The binder covers a largely nonpolar surface on its target, a LysR family transcriptional regulator from Ramlibacter sp. WS9 (the sequence may be one domain of the protein). Alanine, leucine, valine and methionine make up most of this surface, which follows a helical stretch into a loop.

Target: MLARAVPASEGVSPPEINLARLDLVSMRLLLECAARGSLSAAASHCHLSVAGASHRLARLEDALGTQLFYRHHRGLKLTEAGAAATGAAKAMMLAVDQLVQGVREAARSMPTGSSNTGRRRKGIDQISCSVSE

Starting design, a 92-residue minibinder: GREILVARARAGDYEFRQYLRIFRDENGRRIIRVRNYVRRYDPNDPDPDNIEYWRQLFESDIPVPSEGDLERAINEALQSFLRAILYVLLNQ

Computed backbone of the complex, before any changes:
Amino acid sequence: MLARAVPASEGVSPPEINLARLDLVSMRLLLECAARGSLSAAASHCHLSVAGASHRLARLEDALGTQLFYRHHRGLKLTEAGAAATGAAKAMMLAVDQLVQGVREAARSMPTGSSNTGRRRKGIDQISCSVSE
Amino acid sequence: GREILVARARAGDYEFRQYLRIFRDENGRRIIRVRNYVRRYDPNDPDPDNIEYWRQLFESDIPVPSEGDLERAINEALQSFLRAILYVLLNQ
Repeated sequence: MLARAVPASEGVSPPEINLARLDLVSMRLLLECAARGSLSAAASHCHLSVAGASHRLARLEDALGTQLFYRHHRGLKLTEAGAAATGAAKAMMLAVDQLVQGVREAARSMPTGSSNTGRRRKGIDQISCSVSE
Repeated sequence: GREILVARARAGDYEFRQYLRIFRDENGRRIIRVRNYVRRYDPNDPDPDNIEYWRQLFESDIPVPSEGDLERAINEALQSFLRAILYVLLNQ
């Protein structure tokens, strides 16, 4: 039996891994923090407020279950997990253009036709709205 | 459709790859399937492109019924790749 009927923690349930927090903005922030050793400088380069950057970094570390940085003389220093994650993020960001091109090429090989069917239209739109090549 | 290698990374003693494939499901919906693979880094492997010797991690199907869905699919594919890397790192 649950202790409370309402999810009182104002949102995220504790036991669930929330990997939706891992996005391109957070990855760029990770890279900038690693390169600059300064949260405020990284925030500026990512067009985030310092508070917003701090929140995103904390969410990323929480999603990973480990710290990627620790404080040193009011700056940021990488942990060993942080160095590994930074290396992964660098490789991913270098691959973004290849991934974008791959997705676009795949989509060109299988066009949707003239009509743009949204998610709400899937249940109603029949064969007449879908055109296969 | 053919699989496309779209990402690779090295983290710790492991290396990772992500492939995409596009197809239509049973309802004619366009789907991008994302597959993530891992292996221990082996610089002496004479045939690293033989994906049979890689371990498949997470597979995701991303509906892309329109061009407007492609940016979301790119984000989800990248998040899926990082999720695969995190899974390995957290379970070492």

All structures and outcomes here are computed, and none comes from an experiment.

At the start, the binder's strands meet the target between Ala91 and Thr112. The binder's helix lies alongside and also reaches target Leu19, Leu22, Leu24, Met27, Leu64 and Ala88. Substitutions are always in the binder, and each mutant is built on and compared with the current lead, initially the starting design.

## Mutant 1: Arg55→Glu and Leu70→Val

Arg55, on the fourth strand, has no lasting target contact, while Leu70, in the helix, rests against target Ala107. The mutant is superior by the score and becomes the current lead.

The binder repositions: Val70 touches target Arg104 as well as Ala107, and binder Ile74 loses target Leu99. Glu55 stays off the interface. A shorter side chain may let the helix settle better, but the charge reversal could also contribute.

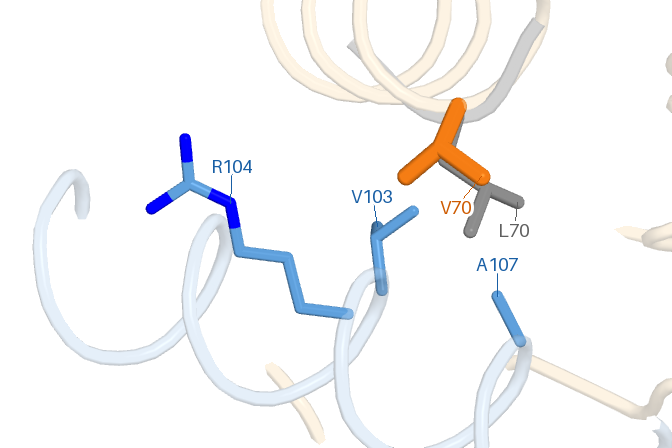
Leu70→Val near target Val103, Arg104 and Ala107, with the old binder overlaid on the new pose, the old side chain gray, the new one orange and target residues blue. Here and below, any dashes link polar atoms that lie close in one sampled model; only those that persist from model to model count as bonds in the text.

## Mutant 2: Asn75→Asp

Asn75 sits in the helix without a consistent target partner. The score is essentially unchanged, and the current lead stays. Although the binder moves, Asp75 finds no partner either, which probably explains why the added charge matters little.

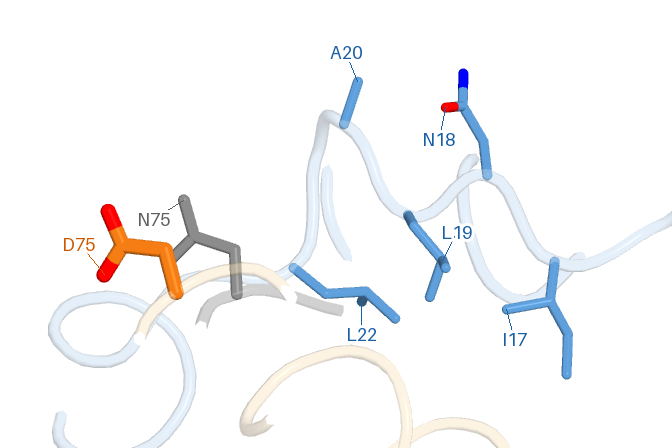
Asn75→Asp with target Ile17, Asn18, Leu19, Ala20 and Leu22.

## Mutant 3: Ala9→Glu

Ala9, on the first strand, lies against target Ala91. By the score, this mutant is far inferior, and no reliable binding arrangement is predicted. Two facing alanines leave little room, so glutamate probably brings too much bulk and a charge that is costly to shield from water.

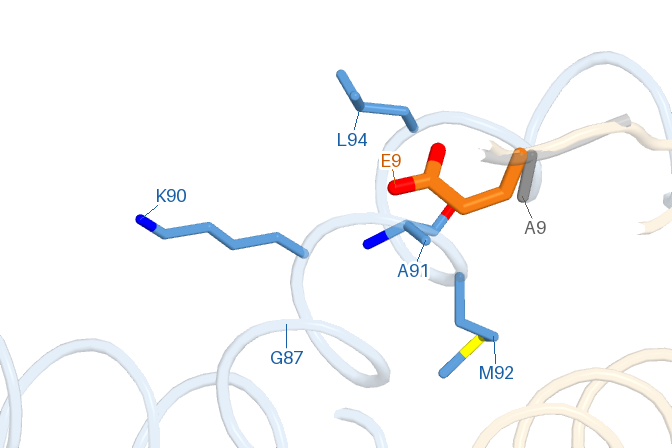
Ala9→Glu, overlaid on the earlier design's pose, near target Ala91 and Met92.

## Mutant 4: Val6→Lys and Leu78→Ile

Val6, on the first strand, touches target Leu99 and Gly102 and shares a backbone-to-backbone hydrogen bond with Leu99. Leu78, in the helix, contacts target Val96 and Leu99.

The pair proves far inferior by the score, and the binder cannot be placed with confidence. Lysine brings charge to a nonpolar patch, and isoleucine branches close to the helix backbone. Either could disturb the fit around target Leu99.

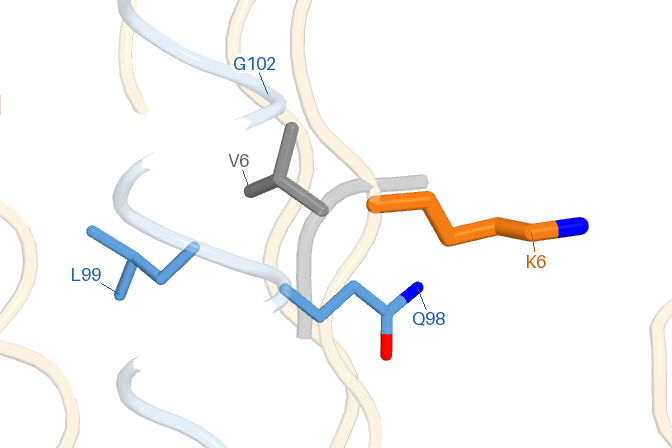
Val6→Lys, overlaid on the earlier design's pose, with target Gln98, Leu99 and Gly102.

## Mutant 5: Arg30→Trp and Ile85→Leu

Arg30, on the third strand, hydrogen-bonds to the backbone of target Ala107 and Met110 and leans against Met110 and Thr112. Ile85, in the helix, touches target Ala88.

The result is far inferior by the score, with no dependable model of the complex. Tryptophan cannot reproduce arginine's several hydrogen-bond donors, which makes it the likelier cause, though Leu85 is not tested alone.

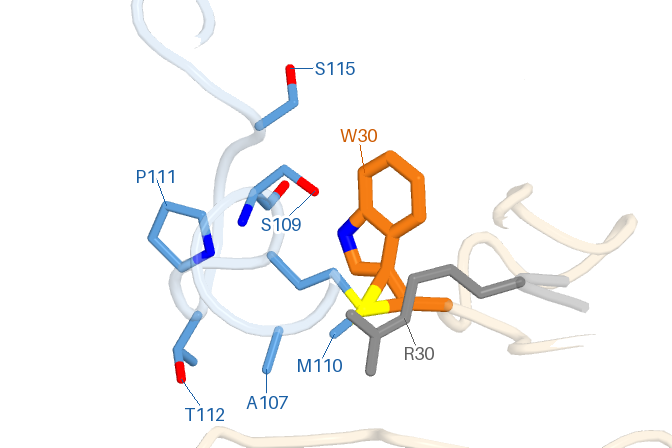
Arg30→Trp with target Ala107, Met110, Pro111 and Thr112.

## Mutant 6: Ile22→Val and Phe58→Val

Ile22, on the second strand, meets target Ala106 and Met110. Phe58, on the fourth, makes no regular target contact. This mutant is inferior by the score.

In the shifted complex, Val22 keeps both partners, Val58 has none, and binder Arg30 adds contact with target Ala107. These contacts do not explain the decline. Valine may fill the site less completely, or losing the ring at 58 may weaken the binder's own fold.

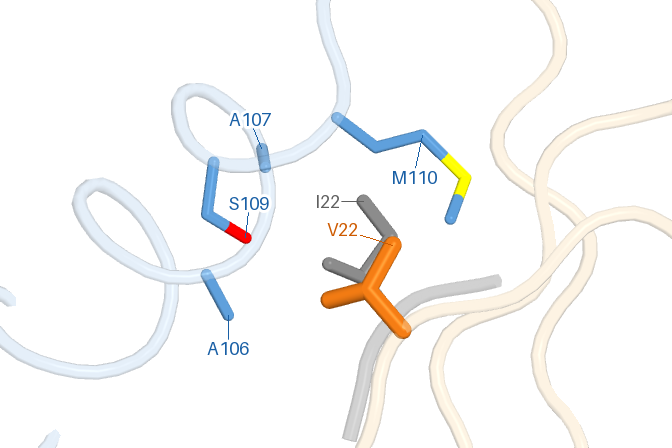
Ile22→Val near target Ala106 and Met110, with the old binder overlaid on the new pose.

## Mutant 7: Phe58→Tyr and Glu67→Tyr

Phe58 is off the interface, and Glu67, in the helix, only grazes target Pro111 and Thr112. The score marks this mutant as far inferior, and its placement is uncertain. A ring at 67 might crowd the target loop, or a hydroxyl at 58 might upset the fold, but the contacts offer little evidence.

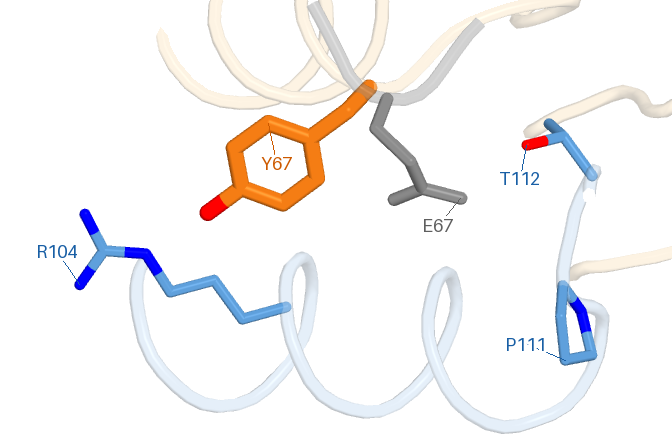
Glu67→Tyr, overlaid on the earlier design's pose, with target Arg104, Pro111 and Thr112.

## Mutant 8: Leu82→Phe and Leu89→Met

Both positions are in the helix. Leu82 touches target Met27, Ala88 and Met92, and Leu89 touches target Ala84 and Ala88. Superior by the score, this mutant takes over as the current lead.

As the binder adjusts, Phe82 keeps the old partners and adds target Leu22 and Ala89, while Met89 retains only Ala84. The larger ring plausibly fills a hydrophobic hollow more fully, although methionine's share cannot be separated out.

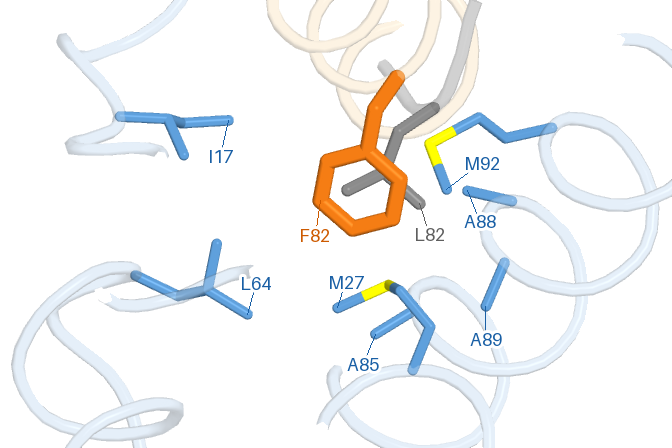
Leu82→Phe among target Met27, Leu64, Ala85, Ala88, Ala89 and Met92.

## Mutant 9: Glu3→Ser and Arg30→Ala

Glu3 is a loop residue with no persistent target contact. Arg30 still bonds to the backbone of target Ala107 and Met110 and touches Met110 and Thr112. The mutant comes out far inferior by the score.

The binder moves, Ser3 contacts nothing steadily, and Ala30 keeps only a touch on target Met110. Losing both hydrogen bonds is the likely reason, since a methyl group can replace neither.

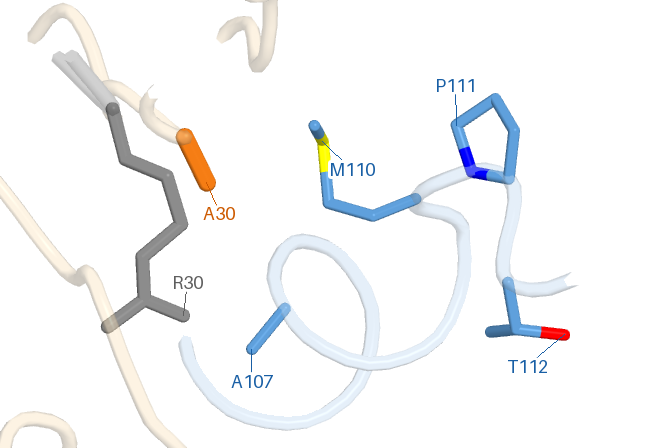
Arg30→Ala with target Ala107, Met110, Pro111 and Thr112.

## Mutant 10: Glu3→Leu and Ile51→Tyr

Neither of these loop residues holds a contact with the target. By the score the mutant is far inferior, and the prediction yields no trustworthy arrangement. Interface contacts do not account for this; an effect on the binder's own conformation is possible.

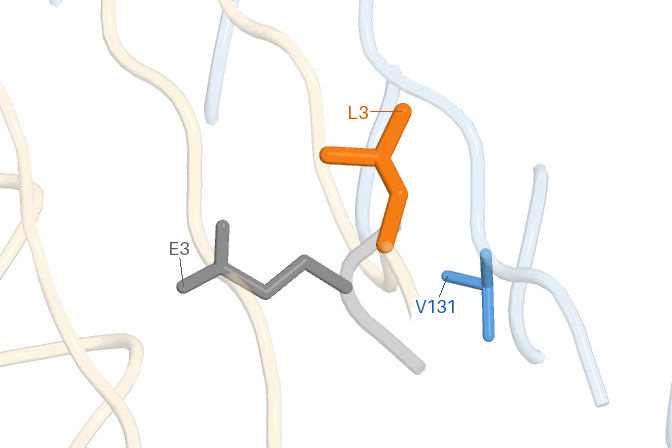
Glu3→Leu with target Val131.

## Mutant 11: Gln56→Leu and Leu78→Ala

Gln56, on the fourth strand, just brushes target Val6. Leu78 lies against target Val96 and Leu99. This combination is superior by the score, so both substitutions enter the current lead.

Leu56 has no lasting target contact, and Ala78 touches only target Leu99 in the readjusted complex. A small side chain may let the helix sit more comfortably, consistent with the poor showing of the Ile78 mutant. Leu56 could also help by favoring the strand.

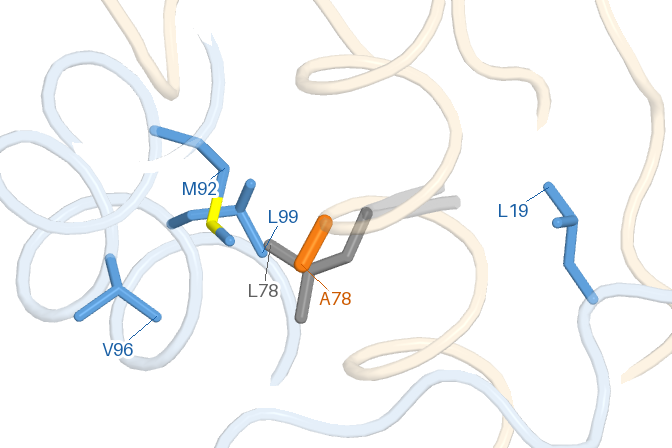
Leu78→Ala with target Leu19, Met92, Val96 and Leu99.

## Mutant 12: Leu5→Asn

Leu5, on the first strand, makes only glancing contact with target Gln98. The score barely moves, and the substitution is not kept. Asn5 forms a backbone hydrogen bond to Gln98, but such a bond need not depend on the side chain, which seems to contribute little here.

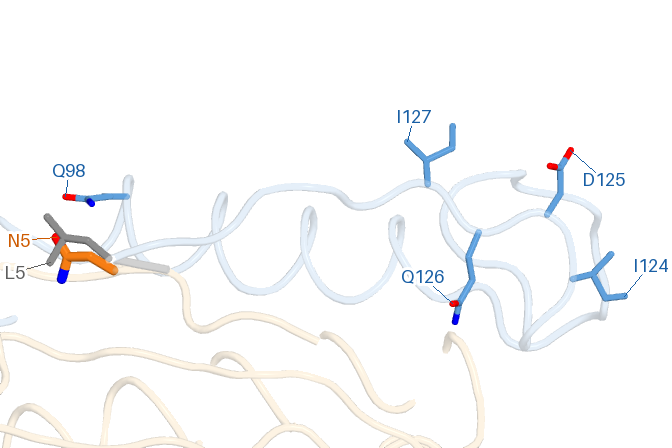
Leu5→Asn with target Gln98, Ile124, Asp125, Gln126 and Ile127.

## Mutant 13: Ala9→Val and Arg30→Leu

Ala9 faces target Ala91. Arg30 touches target Met110 and bonds to the backbone of Ala107 and Met110. Together the substitutions are far inferior by the score.

Val9 still meets target Ala91, while Leu30 makes only nonpolar contact with Ala106 and Ala107. The binder shifts, losing the hydrogen bonds from its Val6 to target Leu99 and its Arg24 to target Pro111, plus the contact of its Ile74 with target Arg104. Hydrophobic contact apparently cannot replace arginine's bonds, though extra bulk at 9 may also hurt.

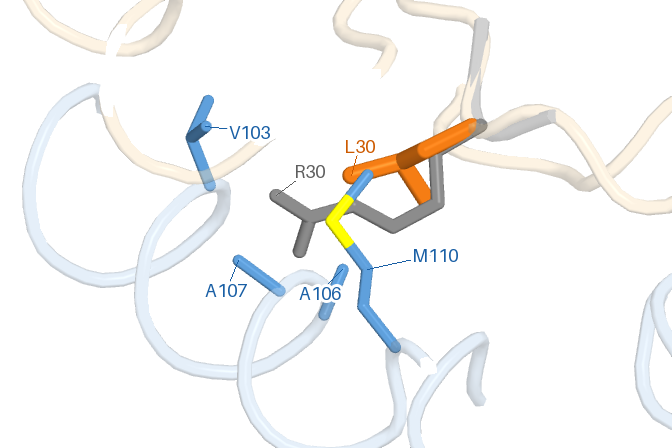
Arg30→Leu near target Val103, Ala106, Ala107 and Met110, with the old binder overlaid on the new pose.

## Mutant 14: Ile22→Phe and Tyr53→Asp

Ile22 rests against target Ala106 and Met110, while Tyr53, in a loop, has no regular target partner. The score rates this mutant far inferior.

With the binder displaced, Phe22 adds target Ala107, binder Ile4 reaches target Ala106, and Asp53 stays clear. However, binder Arg30 loses its bond to target Ala107 and its nonpolar contact with Met110. The ring may be crowding the arginine out, although Asp53 could play a part.

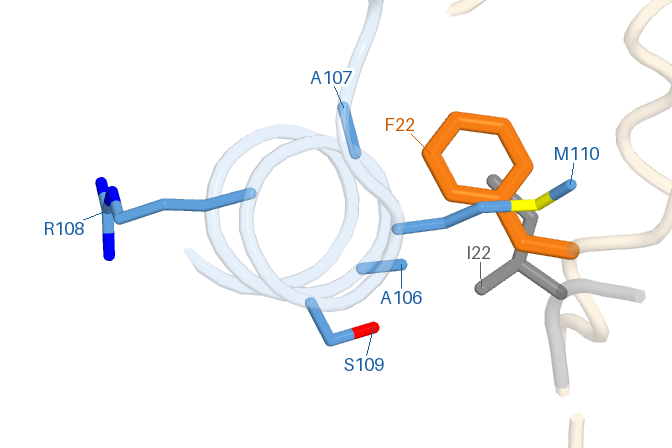
Ile22→Phe with target Ala106, Ala107, Ser109 and Met110.

## Mutant 15: Glu3→Asp and Leu20→Ile

Glu3 has no steady partner, and Leu20, on the second strand, touches target Val103. The mutant is level with the current lead by the score and is set aside.

Asp3 remains free, and Ile20 keeps target Val103. Binder Val6 picks up target Leu99 as binder Ala7 lets go of it, and binder Ala9 and Ile85 lose target Ala91. Both substitutions preserve chemical character, which probably explains the tolerance.

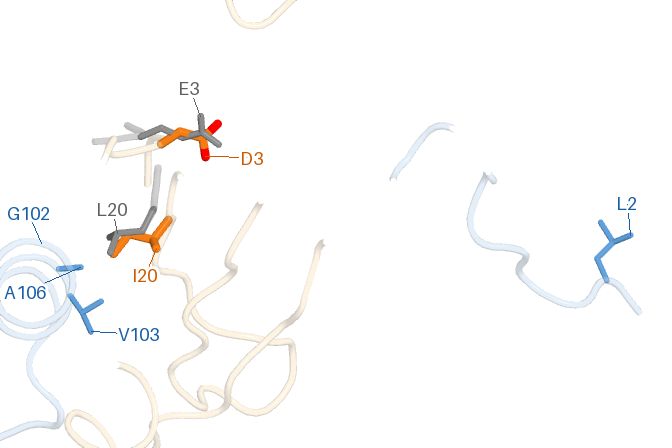
Leu20→Ile and Glu3→Asp with target Leu2, Gly102, Val103 and Ala106.

## Mutant 16: Ile22→Phe and Ala78→Leu

Ile22 contacts target Ala106 and Met110, and Ala78 contacts target Leu99. Judged by the score, the mutant is far inferior.

Phe22 keeps both partners, but Leu78 trades target Leu99 for Val96 as the binder moves. Binder Gln79 loses target Leu22, hydrogen bond included, and binder Ile85 loses target Ala91. Added bulk may lever the binder out of place, which would fit the earlier results at both positions.

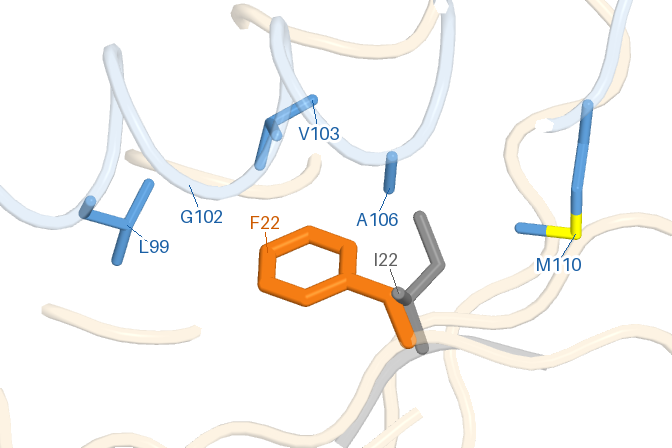
Ile22→Phe near target Val103, Ala106 and Met110, with the old binder overlaid on the new pose.

## Mutant 17: Gln79→Glu

Gln79, in the helix, touches target Leu22 and hydrogen-bonds to its backbone. This single substitution is superior by the score and gives a new current lead.

Glu79 still touches target Leu22 but lacks the hydrogen bond. The binder resettles, gaining a backbone hydrogen bond from its Leu5 to target Gln98 and a bond from its Arg83 to the backbone of target Ala63. Binder Phe81, Arg83 and Ile85 lose target Ala95, Leu19 and Ala91, respectively. The benefit probably comes from this rearrangement, since the glutamate gains no partner itself.

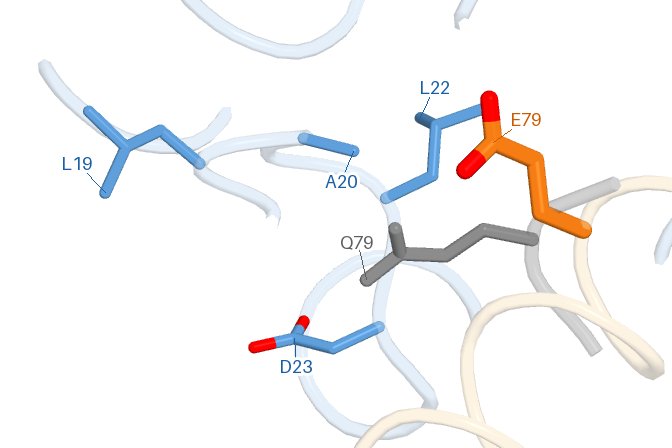
Gln79→Glu with target Leu19, Ala20, Leu22 and Asp23.

## The final design

Mutant 17 is the best design overall, far superior to the start by the score, and its interface is predicted with confidence. It carries Arg55→Glu, Gln56→Leu, Leu70→Val, Leu78→Ala, Gln79→Glu, Leu82→Phe and Leu89→Met.

Final sequence: GREILVARARAGDYEFRQYLRIFRDENGRRIIRVRNYVRRYDPNDPDPDNIEYWELLFESDIPVPSEGDVERAINEAAESFFRAILYVMLNQ

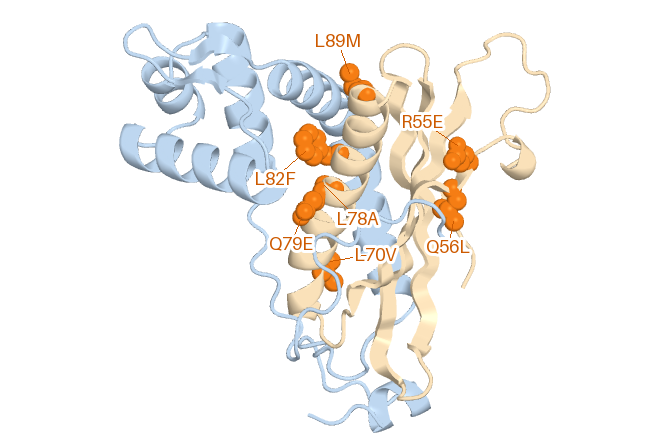
The whole final complex, with the target pale blue, the binder pale orange and side chains that differ from the start as orange spheres.

## What this target wants

The predictions favor a close nonpolar fit with polar anchors at its edges. In the binder's helix, they favor a large aromatic at 82, among target Leu22, Met27, Leu64, Ala85, Ala88, Ala89 and Met92, and a small residue at 78, against target Leu99. Both preferences come from paired substitutions. Nonpolar residues at binder 74, 81, 85, 86, 89 and 90 extend the contact, and glutamate is preferred to glutamine at 79.

On the strands, the predictions favor valine at 6, alanine at 9, leucine or isoleucine at 20, and isoleucine at 22. Binder Arg30 appears to be a key anchor to the backbone of target Ala107 and Met110, since every mutant replacing it is far inferior, though each carries a second substitution. Binder Arg24 and Arg83 also bond to target backbone, and binder Glu71 forms a salt bridge with target Arg104.

The models argue against charge at binder 9 and probably at 6, against extra bulk at 22 or 78, and against giving up Arg30. They also favor caution away from the interface, where substitutions can accompany large losses.